Q: The target is a tetratricopeptide repeat protein from Thermithiobacillus.

Target sequence: MQTDALEQALLAARQSGDSETIAHLLFDRGMALHDRGDEQAAIDSLQEAGDLAEQIGDEPLTLRARLALAHLLRQQGEIEPARMLYQEALRRLREAELAADERDNLLGQTFLGLGRVFEAQNQRDAALAAWQRSLGFFQRGGHEEWAELIRHLLSGAPES

Starting minibinder: MSRFFDQKEFDSLKTLEEKFEYLKEVFREMKESGDVTAEDVRELLDAFYAHIESFPYYDRPESAKRLKEAKKLARKVLKKLKKLEEKERRR

Folding the sequences together gives this model.
Amino acid sequence: MQTDALEQALLAARQSGDSETIAHLLFDRGMALHDRGDEQAAIDSLQEAGDLAEQIGDEPLTLRARLALAHLLRQQGEIEPARMLYQEALRRLREAELAADERDNLLGQTFLGLGRVFEAQNQRDAALAAWQRSLGFFQRGGHEEWAELIRHLLSGAPES
Amino acid sequence: MSRFFDQKEFDSLKTLEEKFEYLKEVFREMKESGDVTAEDVRELLDAFYAHIESFPYYDRPESAKRLKEAKKLARKVLKKLKKLEEKERRR
Repeated sequence: MQTDALEQALLAARQSGDSETIAHLLFDRGMALHDRGDEQAAIDSLQEAGDLAEQIGDEPLTLRARLALAHLLRQQGEIEPARMLYQEALRRLREAELAADERDNLLGQTFLGLGRVFEAQNQRDAALAAWQRSLGFFQRGGHEEWAELIRHLLSGAPES
Repeated sequence: MSRFFDQKEFDSLKTLEEKFEYLKEVFREMKESGDVTAEDVRELLDAFYAHIESFPYYDRPESAKRLKEAKKLARKVLKKLKKLEEKERRR
């Protein structure tokens, strides 16, 4: 079983030594594997994408790959590894030079995931605080559909 | 037994595409039924949001179309939930 077009493109990119294209293809491959339910292979591909992106200095791709990986790990019940990835993403985002819209989206995603981690650990107050931060970033970045998702999560929580 | 959303059937689906198609079909059934509770719709909305969270990045071209469709449908499900919650509250 394979994703023929992605594997052929990846082979060509490796032959040319185009590390930027390789990293993006590994990310796409990871998401395609996730779409198919091949979760361990998806995790492996996303980890490779993030490591290569970091090596070549592509900070937006590094962050996207690491957050996608954290999300997959969290969904599989690997809560502590996911927490570590979200926390690392926060540290990188504080110092990253990014377009403001992308920074807001990535911060929104990171705090959404941290809220889910805190929820899984029965840390309700921390989950609510993380989701409030997530909401603020999604609203500031104009990501209204994500903001609406967060409002739903907050409305299901007990009184603050 | 849920009349619309079957968690065992949903969990047995392997691919995200299969899961998304299932969610769309359940929503279609709820719209045609006319006899749906807020709890039924809330369960579906939670599943839609979990599906959307599977795509944590915003600007991926190949995923963007499916993510946009999922967000649009989730908004419709949310509107239906709010209407049902209002009706049940007026009771």

A: All structures and binding outcomes here are computed, not measured.

Q: Binder L45, in helix 3, rests against target H152. Is the predicted effect of L45A on affinity positive, negative, or null?

A: Negative. Alanine only grazes H152, so leucine's longer nonpolar side chain probably supplies useful packing.

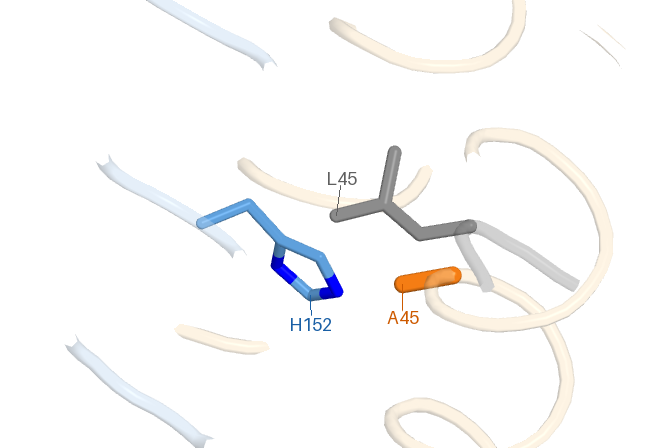
L45A beside target H152, with the old side chain gray, the new one orange and target residues blue. Each close-up shows one of several predicted models, with close polar atoms joined by dashes; the text counts only contacts that most of the models share.

Q: Binder K71, in helix 4, lies against target E145 and W146. Does K71H give better predicted affinity than the running best has?

A: Yes, better, and it becomes the running best. Histidine touches E145 but not W146. Elsewhere, binder K14 gains target R36 and binder Y57 loses target F27. A shorter, mostly neutral side chain may suit this spot, though the contacts don't show why.

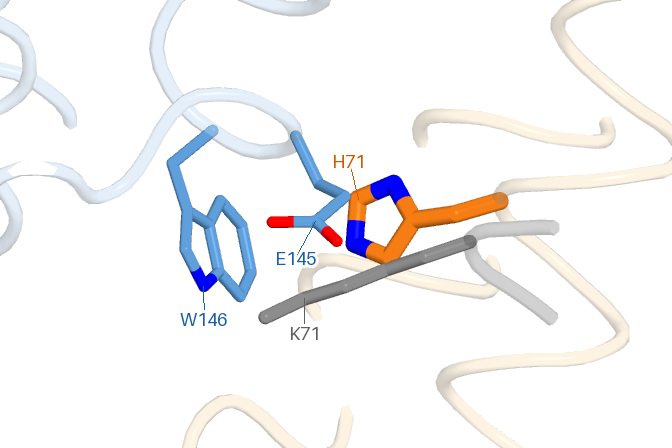
K71H with target E145 and W146.

Q: Binder loop residue T15 touches target R36. Does T15K raise, lower, or preserve predicted binding?

A: It preserves it and is not kept. Lysine still meets R36, while binder K14 loses target R36, G37 and its salt bridge to D38. Those K14 contacts seem dispensable.

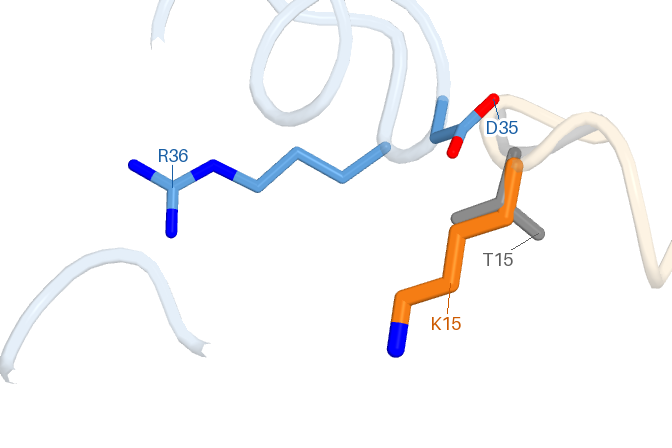
T15K with target D35 and R36.

Q: Binder P56, in the loop after helix 3, sits against target H71. Does P56K affect modelled binding?

A: It seems to: binding weakens greatly. Lysine lies against target W146 instead, and binder L78 loses target E148. Proline's rigid ring may hold the loop in a shape that fits.

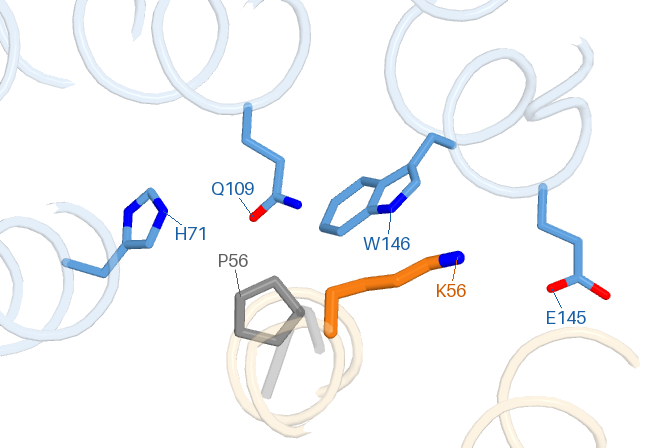
P56K with target H71, Q109, E145 and W146.

Q: Binder L16, in helix 2, touches target H34 and D35, with a backbone hydrogen bond to D35. Binder Y49, in helix 3, covers target L149 and H152. Is the predicted effect of L16F+Y49F positive, negative, or null?

A: Negative. F16 keeps D35 but loses H34, and F49 keeps both partners. Binder K14 loses its contacts, while binder F55 gains target H34 and D35, and binder P56 gains target Q109. Extra bulk at 16 or the missing hydroxyl at 49 could be responsible, but neither is isolated.

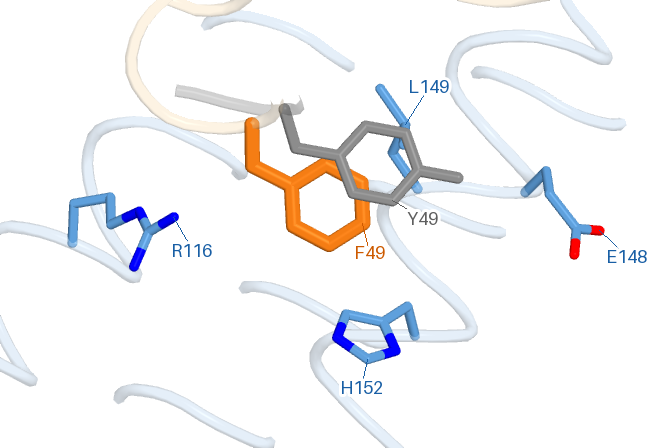
Y49F with target R116, E148, L149 and H152.

Q: L16G removes the binder side chain lying against target H34 and D35. Is predicted affinity better than the running best's?

A: No, about equal, so leucine stays. Glycine keeps the backbone hydrogen bond to D35, and binder F55 picks up H34. The backbone may matter more here than the side chain.

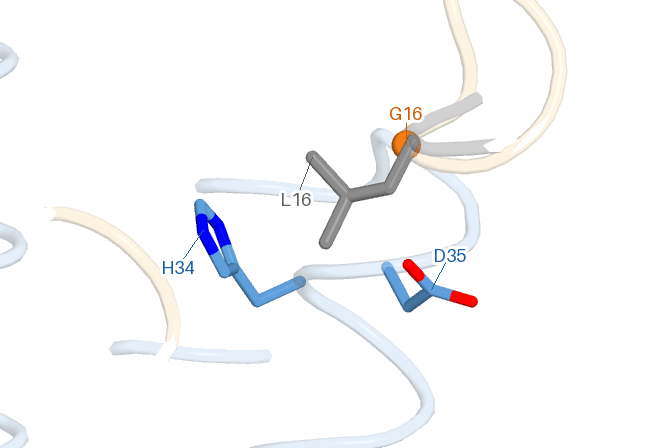
L16G with target H34 and D35.

Q: Binder E53, in helix 3, forms salt bridges with target R74 and R116 and touches L112. Does E53L raise, lower, or preserve computed binding?

A: It lowers it. Leucine contacts target L112, R116 and L149, and its backbone hydrogen-bonds to target Q75. That apparently cannot replace a negative charge paired with two arginines.

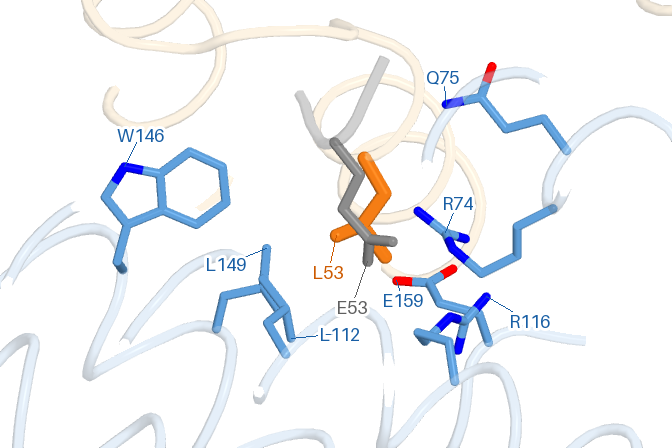
E53L with target R74, Q75, L112, R116, W146, L149 and E159.

Q: The binder's H71 touches target E145. Does H71Q affect predicted binding?

A: It doesn't appear to, so histidine stays. Glutamine also meets E145, which gains a salt bridge from binder R75. The earlier improvement may therefore owe more to replacing lysine than to adding a ring.

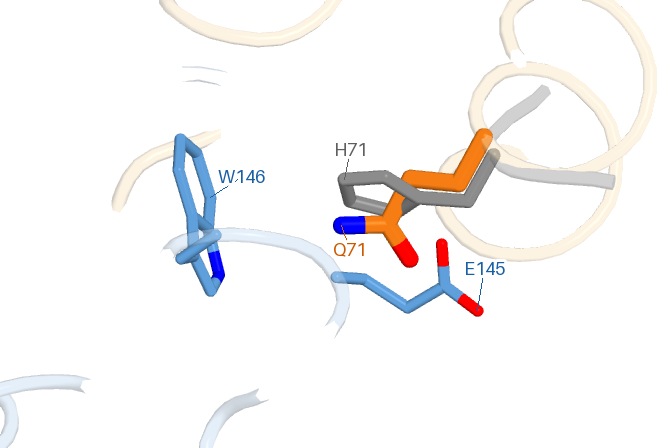
Binder mutation H71Q with target E145 and W146.

Q: In the binder's loops, T15 touches target R36 and P56 touches target H71. Is the predicted effect of T15W+P56N positive, negative, or null?

A: Strongly negative. The binder shifts on the target. W15 finds no lasting partner, N56 moves to target W146, and binder K14 loses its contacts. Losing proline is a plausible cause, given P56K, but the bulky tryptophan may contribute.

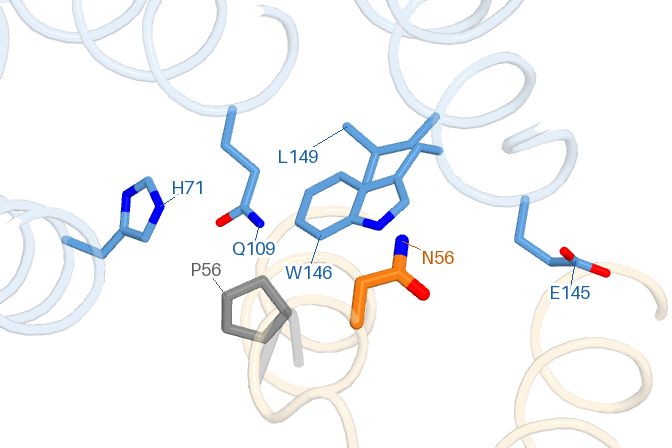
P56N with target H71, Q109, E145, W146 and L149.

Q: Binder Y49 covers target L149 and H152, while binder E53 pairs with target R74 and R116. Does Y49K+E53L give better predicted affinity than the running best has?

A: No, far poorer. The mutant cannot be placed reliably, so its contacts are unknown. E53L alone does less harm, suggesting an added cost when a charged chain replaces the ring over nonpolar L149.

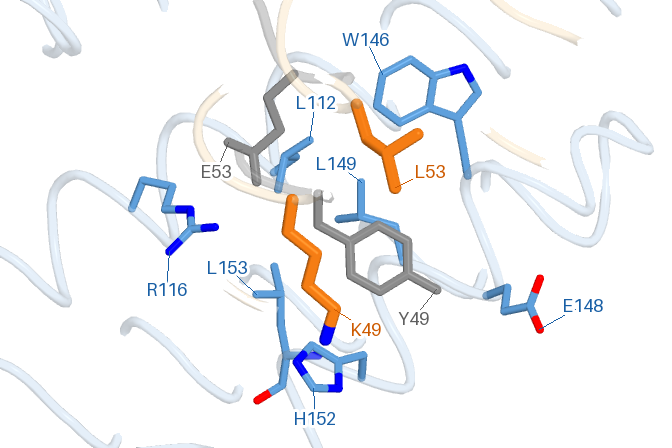
Y49K+E53L laid onto the earlier design's pose, with target L112, R116, W146, E148, L149, H152 and L153.

Q: Binder loop residue D59 only brushes target F27, and binder H71 touches target E145. Does D59T+H71F raise, lower, or preserve predicted binding?

A: It raises it, and both mutations enter the running best. T59 settles against F27, and F71 contacts both E145 and target W146. Less polar side chains plausibly suit these aromatic surfaces, though neither mutation can be credited alone.

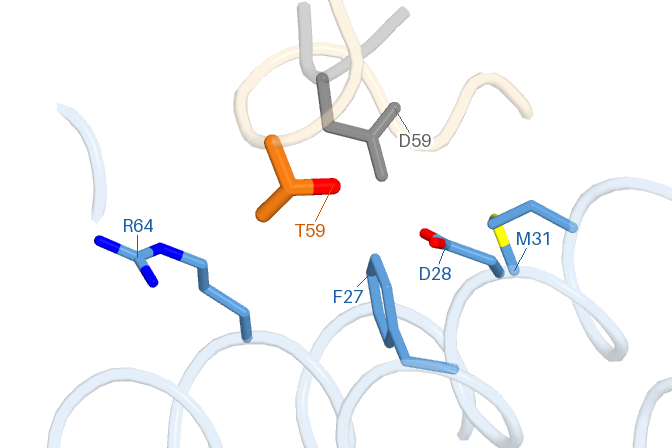
D59T with target F27, D28, M31 and R64.

Q: Binder E39, in helix 3, has no consistent target partner. Does E39R affect modelled binding?

A: It doesn't appear to, and is not kept. Arginine just skims target E159, probably too far out for the charge reversal to matter.

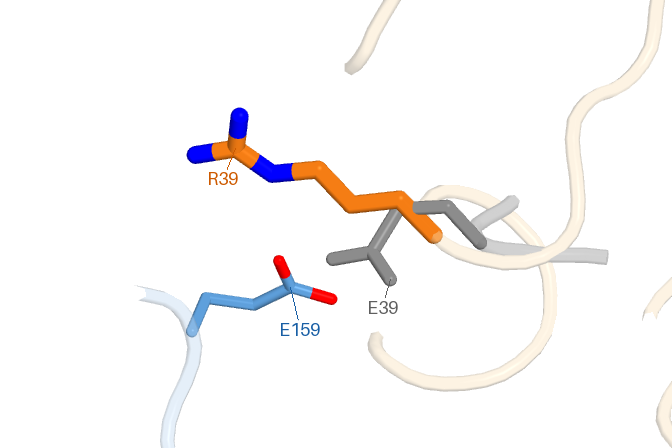
E39R with target E159.

Q: Binder S54, in helix 3, now hydrogen-bonds to target H34 through both backbone and side chain. Is the predicted effect of S54E positive, negative, or null?

A: Null, so serine stays. Glutamate keeps one hydrogen bond to H34 and touches target Q75. Either polar side chain seems able to serve the histidine.

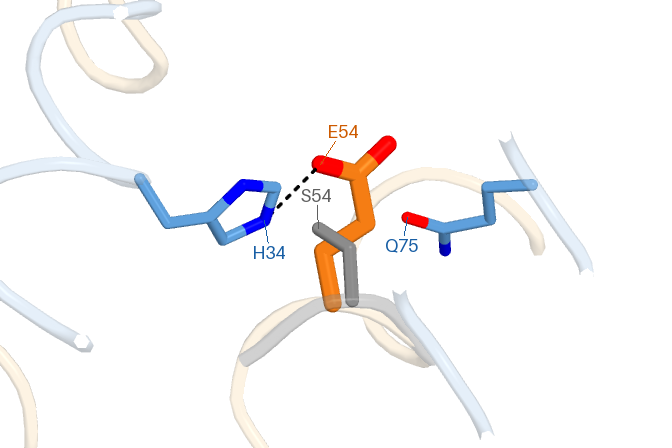
S54E with target H34 and Q75.

Q: Binder P56 now rests on target M31. Does P56I give better predicted affinity than the running best has?

A: No, poorer. Isoleucine contacts target Q109 and W146, with a backbone hydrogen bond to Q109. Binder Y58 takes over M31, and binder S54 loses its backbone bond to target H34. Even a nonpolar replacement falls short, again suggesting that proline shapes the loop.

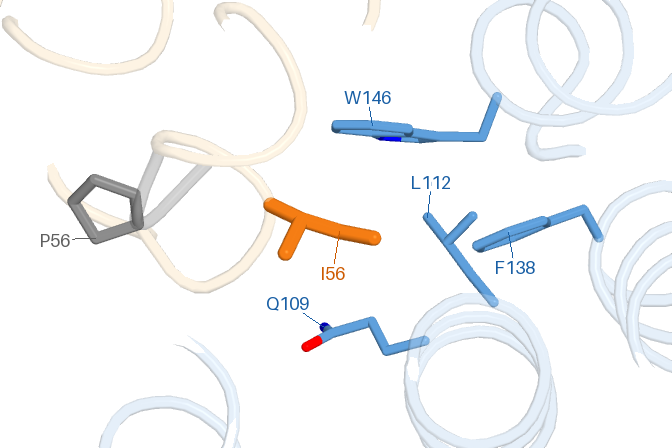
P56I with target Q109, L112, F138 and W146, the old binder laid onto the new pose.

Q: Binder D46, in helix 3, hydrogen-bonds to target H152. Does D46S raise, lower, or preserve predicted binding?

A: It preserves it and is not kept. Serine also bonds to H152, so the charge seems unnecessary. Binder R75 loses its salt bridge to target E148 without evident cost.

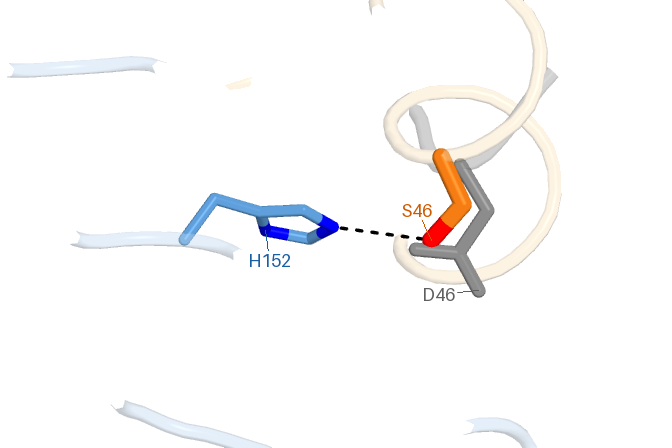
D46S with target H152.

Q: Which design is best overall?

A: The one carrying D59T+K71F relative to the start. It is predicted to bind far better than the starting design, with a confidently modelled interface.

Final sequence: MSRFFDQKEFDSLKTLEEKFEYLKEVFREMKESGDVTAEDVRELLDAFYAHIESFPYYTRPESAKRLKEAFKLARKVLKKLKKLEEKERRR

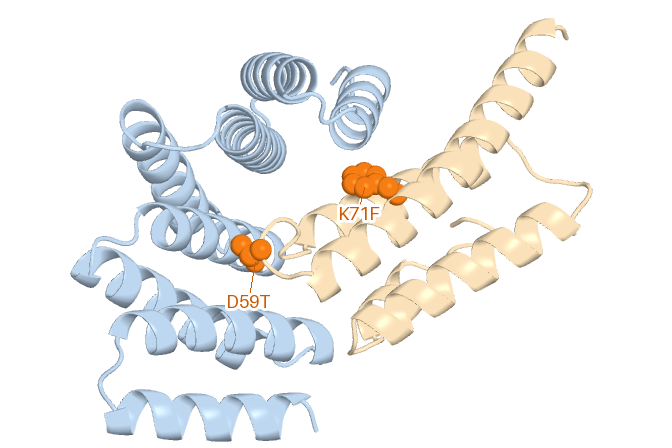
The final complex, with the target pale blue, the binder pale orange and the side chains that differ from the start as orange spheres.

Q: What does this target want from a binder?

A: In binder helix 3, the predictions favor leucine at 45 against target H152, tyrosine at 49 over target L149 and H152, and glutamate at 53 between target R74 and R116. In the following loop they favor proline at 56. They also favor threonine at 59 on target F27 together with phenylalanine at 71 on target E145 and W146.

Binder positions 46 and 54 accept either of the hydrogen-bonding side chains tried, while 15, 16 and 39 each tolerate a substitution. The predictions argue against shrinking L45, making 53 nonpolar (especially alongside lysine at 49), combining phenylalanines at 16 and 49, returning to lysine at 71, or replacing P56.